# Three helices against a leucine-rich face of a bacterial acyltransferase

A lone proline marked this site, sitting in a short loop between helical stretches lined with leucines and edged with lysine and arginine. The surface belonged to a bacterial acyltransferase, and the binder placed against it was a three-helix miniprotein of 63 residues. Every structure and binding outcome here was computed, and none was measured.

Target sequence: MFWNSRKKGLKLLAKQLPGNRLRVGLLRLAGYRIGERVYVGEDLIITDELEDREQVVVEDGVSIGPRVTLVCSSYPNFSKTRPWAPVQQGPILLEREAWLGAGAIVLPNVRVGSGAVVGAGSVVTRDVPANAVVAGSPARVLRRLRLPHVQDTDEREETGEKDAVESAGGDGWASAG

Starting binder sequence: MTAEELADALDIDSPDVEEQAEELFAAVRRTIEETVDDPEERREALRQLEAIRRRFQRLLASR

The two are predicted to dock like this:
């Protein structure tokens, strides 16, 4: 049984062949756990070991923009910095309805919380709280969204405050509130 | 280039490579049929897959 070869072939063909639904289907065959109503943009990069299984979980309703990189492992290979390089490995979880902007990079051991939004080009180095909007390199919480599926929050301000709420910025899991 | 990259991925020197490749192509073909609703897009995806498969078979024959 040659799981590694099959996974590599599936990932290659998922990049080459057209169509989002096909891409998601081939990625599922490659061993990634991908929920319903998921969009995977072009040129998704997942850096993991070929023997890894379920290192990336993408829950229902997640939208992944183009050129996103999910880094489950990173290794210095032949570099002479190898003895000093801090190798990080670990899973990535994209929770329900999260949205990753184009070109975002997610590092190992990160959970992107339900309904979170990751700004384009951001580098996510730590967990993102539910409904948080983060951006930057490293990404910082800018604000919190008020999403309809969270009924015990202030849903009346959701449409009126969306453009103006900087001071309400989320300190759910980030330091210093 | 896709066929050459696939030959590397499947280890073209493996005694099982031909069987593994055909199983892979069958799985991808089934996935195209299950996920691509538009008939024109489906036919195009199947054409692209078959072109890759034919080129891969030529690489096997030339080893």
């Amino acid at each position: 049984m040659f799981w590694n070869s099959r996974k590599k072939g599936l990932k290659l063909l998922a990049k080459q062949l057209p169509g989002n639904r096909l891409r998601v289907g081939l990625l599922r065959l490659a061993g990634y756990r991908i929920g319903e109503r998921v969009y995977v943009g072009e040129d998704l990069i997942i850096t993991d070991e070929l023997e890894d299984r379920e290192q990336v979980v993408v829950e229902d309703g997640v939208s992944i923009g183009p050129r996103v990189t999910l880094v489950c492992s990173s290794y210095p290979n032949f570099s002479k910095t190898r003895p000093w390089a801090p190798v990080q490995q670990g899973p990535i979880l994209l929770e329900r309805e999260a949205w990753l902007g184009a070109g975002a990079i997610v590092l190992p051991n990160v959970r992107v919380g339900s309904g979170a939004v990751v700004g384009a080009g951001s580098v996510v180095t730590r967990d993102v709280p539910a409904n948080a909007v983060v951006a930057g390199s490293p990404a910082r919480v800018l604000r919190r969204l008020r999403l309809p599926h969270v009924q015990d929050t202030d849903e009346r301000e959701e449409t009126g405050e969306k453009d103006a709420v900087e001071s309400a910025g989320g300190d759910g899991w980030a330091s210093a509130g | 280039m896709t066929a050459e990259e696939l030959a590397d991925a499947l280890d073209i020197d493996s005694p099982d490579v031909e069987e593994q490749a055909e199983e892979l192509f069958a799985a991808v073909r089934r996935t195209i049929e299950e996920t691509v609703d538009d008939p024109e897009e489906r036919r195009e995806a199947l054409r692209q897959l078959e072109a890759i498969r034919r080129r891969f078979q030529r690489l096997l024959a030339s080893r």

In the starting model, the binder's first helix ran past the target's Ser5, Lys8, Leu12 and Gln16. Its second helix reached from the target's Phe2, across Gly9, Leu10 and Leu13, to Arg21, Leu22, Gly25 and Leu26. Its third helix touched Leu13 and that proline, Pro18.

Each mutant carried one swap in the binder and was compared with the baseline, meaning the best design up to that point.

## The proline loop and the first helix

We begin on the third helix with Q48A, which was disfavored by the calculation. The binder's Gln48 had rested against the target's Pro18, whereas alanine only grazed Leu17 and Pro18. The shorter side chain probably lacked the reach to cover the proline ring, and the starting design remained the baseline.

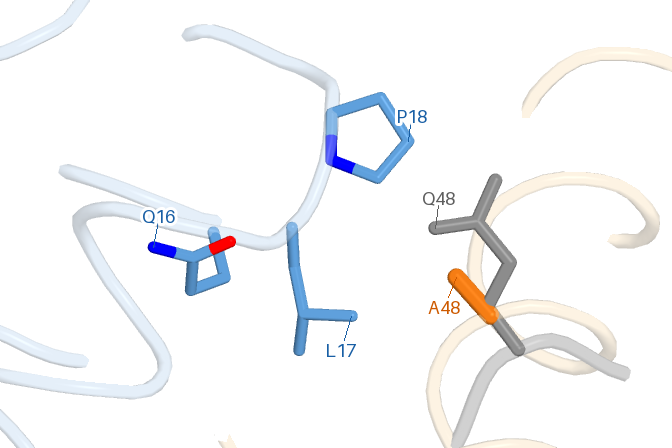
Q48A beside the target's Gln16, Leu17 and Pro18, with the old side chain in gray, the new one in orange and target residues in blue. These views use one predicted model apiece and draw its polar contacts as dashes; the text follows the consensus of the predictions, so the two can differ.

On the first helix, A9S was predicted to destabilize the complex. The binder's Ala9 had lain against the target's Lys8, and serine did the same, so the contacts alone offered no explanation. Lysine has a long hydrocarbon stem beneath its charge, and a hydroxyl may have suited that surface less well than a methyl group.

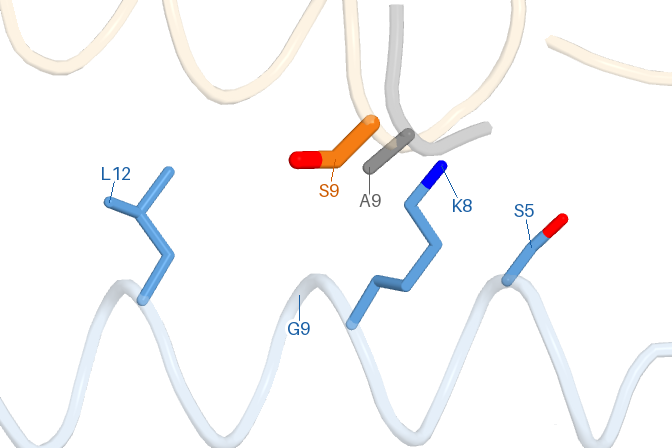
A9S with the target's Ser5, Lys8, Gly9 and Leu12.

A9W, at the same position, was strongly disfavored. Tryptophan met the target's Lys8 just as alanine had, but found no further partner for all its added size. Its broad, rigid ring was perhaps hard to accommodate so close to the target's helix.

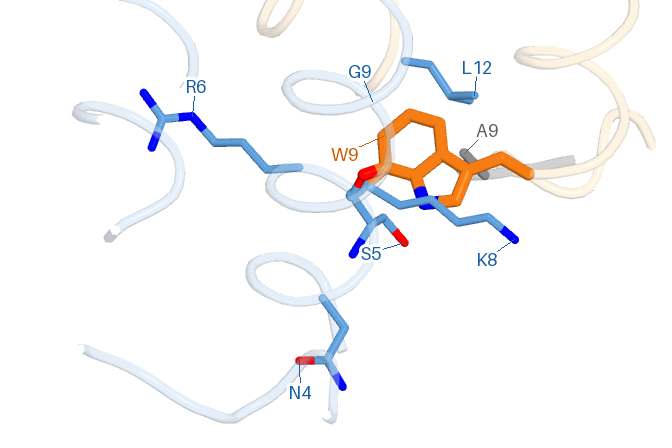
A9W among the target's Asn4, Ser5, Arg6, Lys8, Gly9 and Leu12.

One turn back, E5S left the predicted stability about where it was. Both the binder's Glu5 and the serine replacing it touched the target's Leu12. The acidic group apparently offered little net benefit here, but removing it brought no gain either, so glutamate stayed.

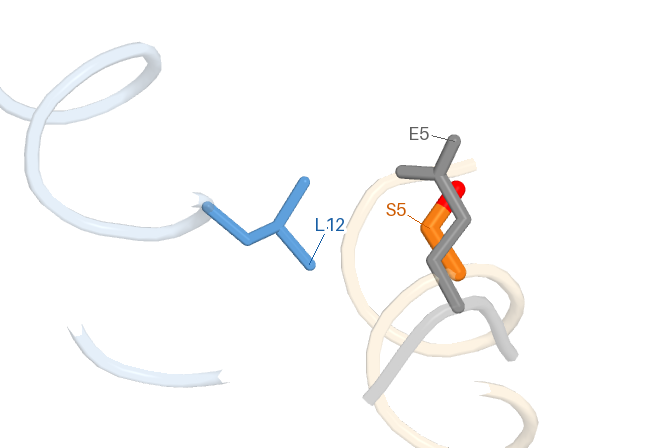
E5S next to the target's Leu12.

E5R reversed the charge and was favored by the calculation. Arginine kept glutamate's contact with the target's Leu12, while bringing its positive charge close to the target's Lys15. Like charges repel, so the contacts did not readily account for the gain. Arginine's long stem may have covered the leucine better, though that is only an inference. This mutant became the baseline, and Arg5 was carried forward.

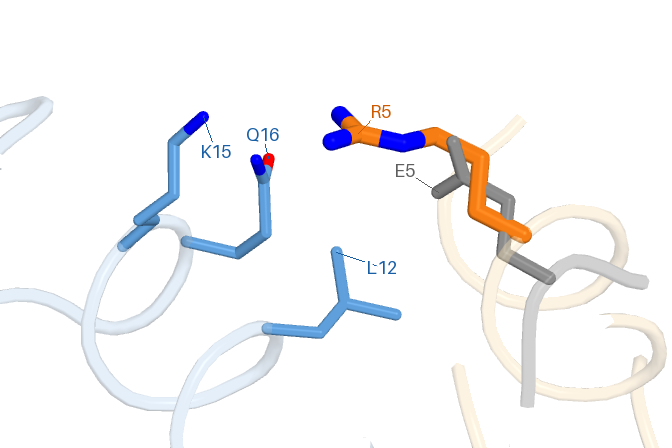
E5R with the target's Leu12, Lys15 and Gln16.

## The second helix and its flanks

With Arg5 in place, E19Q made no appreciable difference to the calculation. Neither glutamate nor glutamine at this second-helix position held a steady contact with the target, which fitted the indifference to charge. Elsewhere, the binder's Arg5 no longer sat near the target's Lys15, without any evident benefit. The swap was not kept.

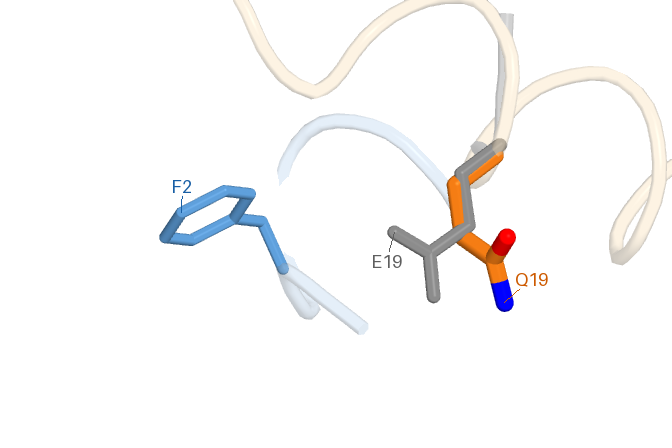
E19Q and the target's Phe2.

V28I added a single carbon and was predicted to destabilize the complex severely. The binder's Val28 had packed against the target's Leu26. Isoleucine kept that contact and also reached the target's Leu10 and Leu13, but the binder's Leu24 lost its own hold on Leu13. The larger side chain seems to have crowded its neighbor, so touching more of the target did not mean fitting it better.

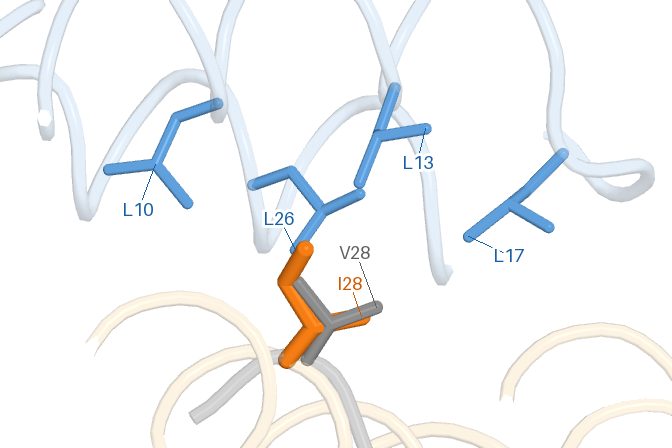
V28I among the target's Leu10, Leu13, Leu17 and Leu26.

Back on the first helix, A9L was neither favored nor disfavored. Leucine retained alanine's contact with the target's Lys8 and extended to Leu12. An aliphatic side chain of this size evidently could fit, although the added packing brought no net advantage, and alanine remained in the baseline.

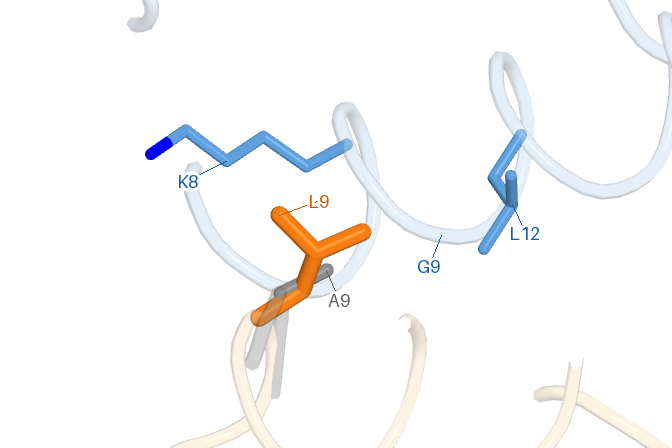
A9L with the target's Lys8, Gly9 and Leu12.

## The third helix at Pro18

The calculation came down heavily against A45K. In the baseline, the binder's Ala45 sat against the target's Pro18. Lysine traded that packing for a hydrogen bond to the proline's backbone, and the binder's Gln48 lost its contact with Pro18 too.

Farther away, the binder's Gln20 and Glu23 picked up the target's Ser5 and Phe2, respectively, and its Arg5 moved away from Lys15. Such scattered changes suggested that the long, charged side chain had shifted the binder's seating, at a cost the hydrogen bond could not repay.

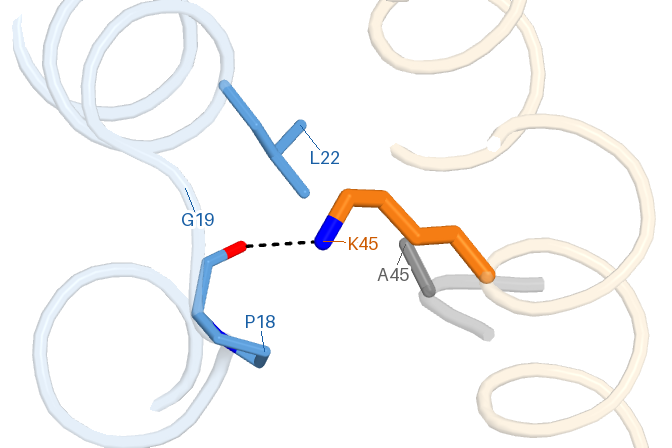
A45K beside the target's Pro18, Gly19 and Leu22.

A45V had essentially no effect on predicted stability. Valine packed against the target's Pro18 as alanine had, and the other contacts held. A compact nonpolar group seemed acceptable against the proline ring, but the extra bulk earned nothing and was not retained.

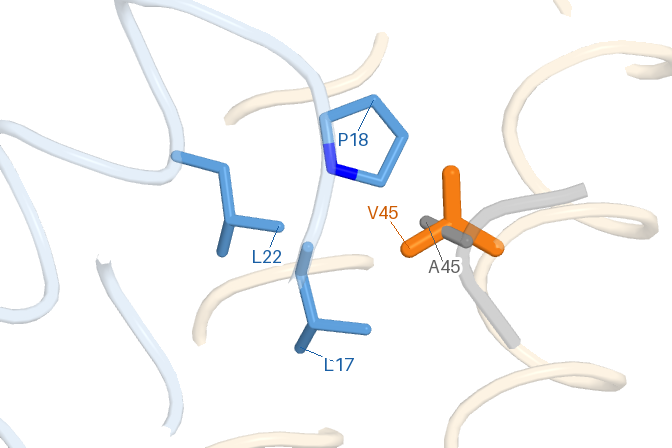
A45V with the target's Leu17, Pro18 and Leu22.

## Along the target helix from Ser5 to Gln16

A9I was predicted to stabilize the complex. Where alanine had met only the target's Lys8, isoleucine packed against Ser5, Lys8 and Leu12, and a backbone hydrogen bond linked it to Ser5. The binder's Arg5 also ceased to lie near the target's Lys15, although the same change had brought no gain in E19Q.

Why should isoleucine differ from leucine, its isomer? It branches closer to the backbone, which may have let it fill the space toward Ser5 while still reaching Leu12. Together with the serine and tryptophan results, this suggested a preference for a medium-sized nonpolar group of a particular shape. The baseline now carried both Arg5 and Ile9.

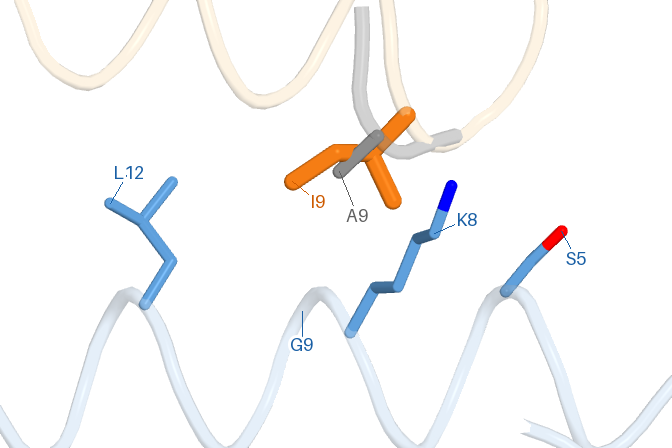
A9I with the target's Ser5, Lys8, Gly9 and Leu12.

Near the binder's amino terminus, T2W was sharply disfavored. Like threonine, tryptophan packed against the target's Leu12 and Gln16 and formed a hydrogen bond to Gln16. The differences lay elsewhere: the binder's Ile9 lost its packing on the target's Ser5, while the binder's Gln20 gained a hydrogen bond to that serine. The large ring may have nudged the first helix out of position.

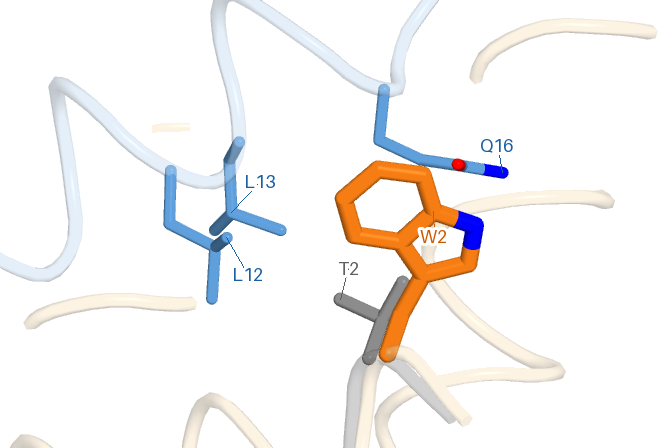
T2W beside the target's Leu12, Leu13 and Gln16.

L24W, on the second helix, was predicted to destabilize the complex greatly. The binder's Leu24 had nestled against the target's Gly9, Leu10 and Leu13, where glycine's lack of a side chain leaves a shallow hollow. The mutant could not be placed on the target with confidence, so its contacts could not be read. Tryptophan was plausibly too large for that hollow.

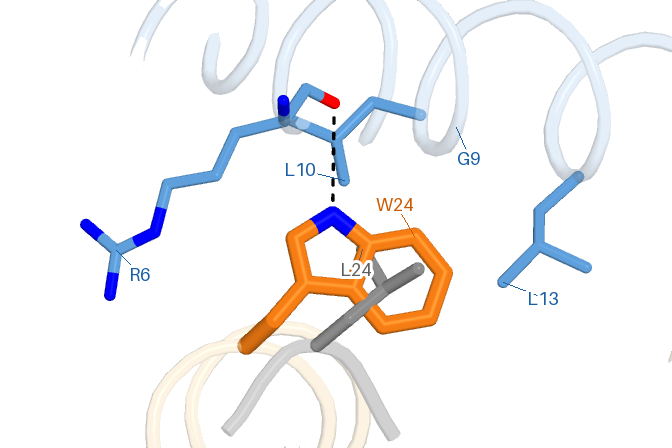
L24W with the target's Arg6, Gly9, Leu10 and Leu13.

The calculation also disfavored L10V, though less severely. The binder's Leu10, on the first helix, had packed against the target's Ser5, which valine scarcely reached. Lost reach was a likely cause, and valine's weaker preference for helices may have contributed.

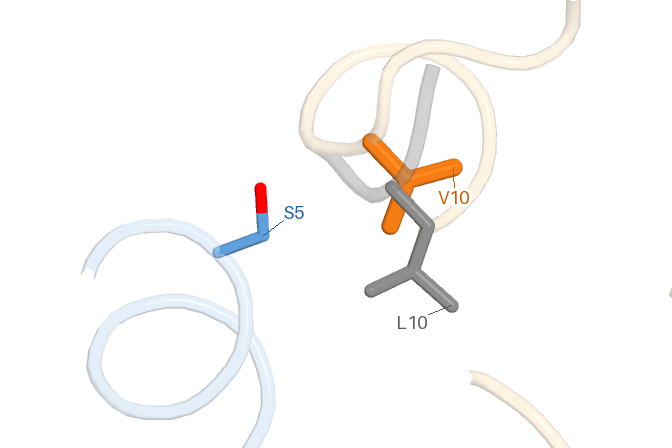
L10V next to the target's Ser5.

## Around Pro18, Arg21 and Gly9

A45H brought a large predicted loss of stability. Histidine kept alanine's contact with the target's Pro18 and added Leu22, but the interface changed well beyond it. The binder's Thr2 lost both its packing on the target's Leu12 and its hydrogen bond to Gln16, and its Ile9 no longer packed on Ser5.

Meanwhile, the binder's Glu19 and Glu23 met the target's Phe2, and its Gln20 formed a hydrogen bond to Ser5. As with lysine, a large polar group at position 45 appeared to reseat the binder, which the smaller valine had not done.

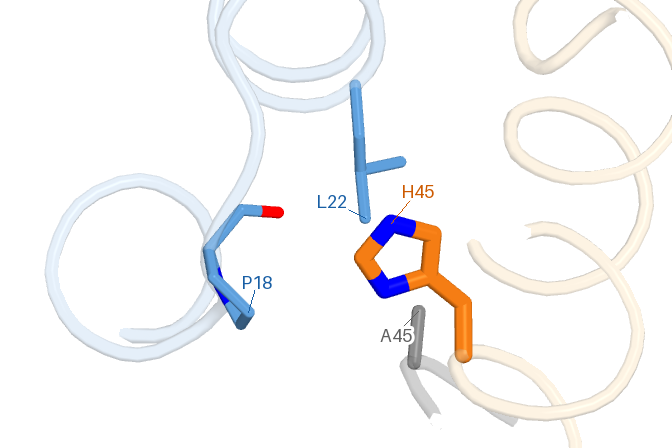
A45H beside the target's Pro18 and Leu22.

One turn along the third helix, Q48S was disfavored by the calculation. Serine only brushed the target's Leu17 and Pro18, giving up glutamine's packing on the proline. Since alanine had behaved the same way, length seemed to matter more here than simply being polar.

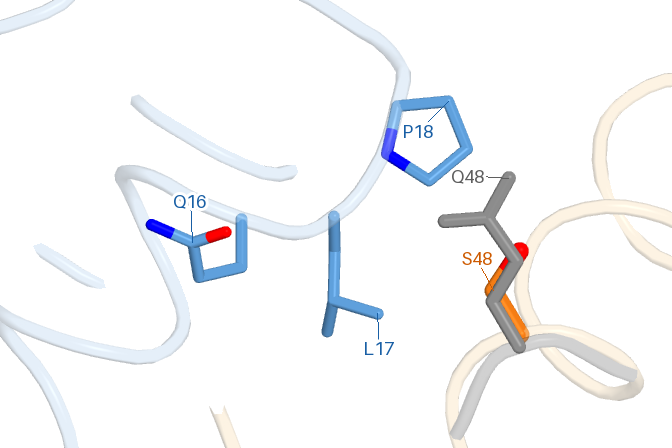
Q48S with the target's Gln16, Leu17 and Pro18.

In the loop after the second helix, D37V left the predicted stability largely unchanged. The binder's Asp37 had formed a salt bridge with the target's Arg21, while valine made no lasting contact with the target. Charge pairs at an interface's edge compete with water, which may explain why this one was dispensable. With nothing gained, aspartate stayed.

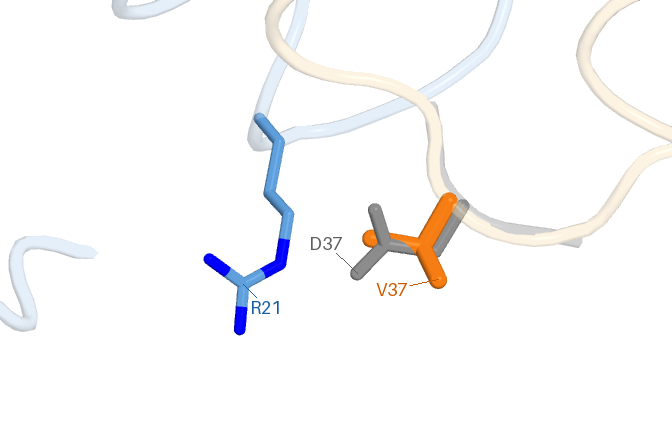
D37V and the target's Arg21.

L24V was strongly disfavored by the calculation. Valine still touched the target's Gly9 and picked up Arg6, but gave up leucine's contacts with the target's Leu10 and Leu13. The binder's Val28 now reached Leu13, while its Ile9 lost packing on Ser5 and its Ala45 lost Pro18. With both a larger and a smaller side chain faring badly, leucine appeared closely matched to this spot.

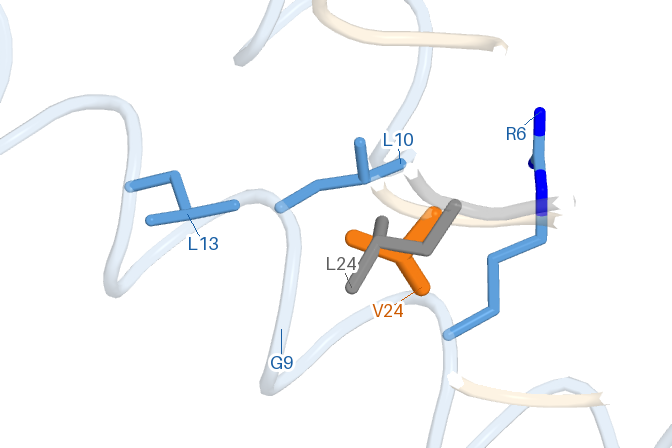
L24V among the target's Arg6, Gly9, Leu10 and Leu13.

## The interface as a whole

The best design overall carried E5R and A9I, both on the first helix. The calculation favored it strongly over the starting binder, and its interface was modelled with confidence.

Final binder sequence: MTAERLADILDIDSPDVEEQAEELFAAVRRTIEETVDDPEERREALRQLEAIRRRFQRLLASR

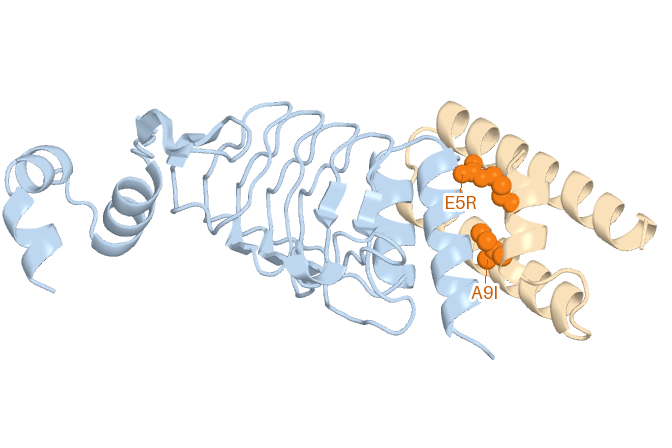
The whole final complex, with the target in pale blue, the binder in pale orange and the side chains that differ from the start as orange spheres.

So what did this target want from a binder? At the center, the predictions favored closely fitted aliphatic side chains: leucine at binder position 24 against the target's Gly9, Leu10 and Leu13, and valine at 28 against Leu26. The binder's Thr31 and Ile32 continued that packing onto the target's Leu22, although neither was varied.

On the first helix, the predictions favored isoleucine at 9 across the target's Ser5, Lys8 and Leu12, arginine at 5 beside Leu12, and leucine at 10 to reach Ser5. Threonine at 2, by the target's Gln16, was much preferred to tryptophan. At the target's Pro18, they favored a small nonpolar residue at 45, either alanine or valine, with the longer glutamine at 48. Negative charge at 19 and 37 mattered little.

The swaps to avoid, according to these predictions, were tryptophan at 2, 9 or 24, serine at 9, isoleucine at 28, lysine or histidine at 45, and shorter side chains at 10, 24 or 48. Across this face, the calculation favored side chains that filled the available space while leaving the binder's other packing in place.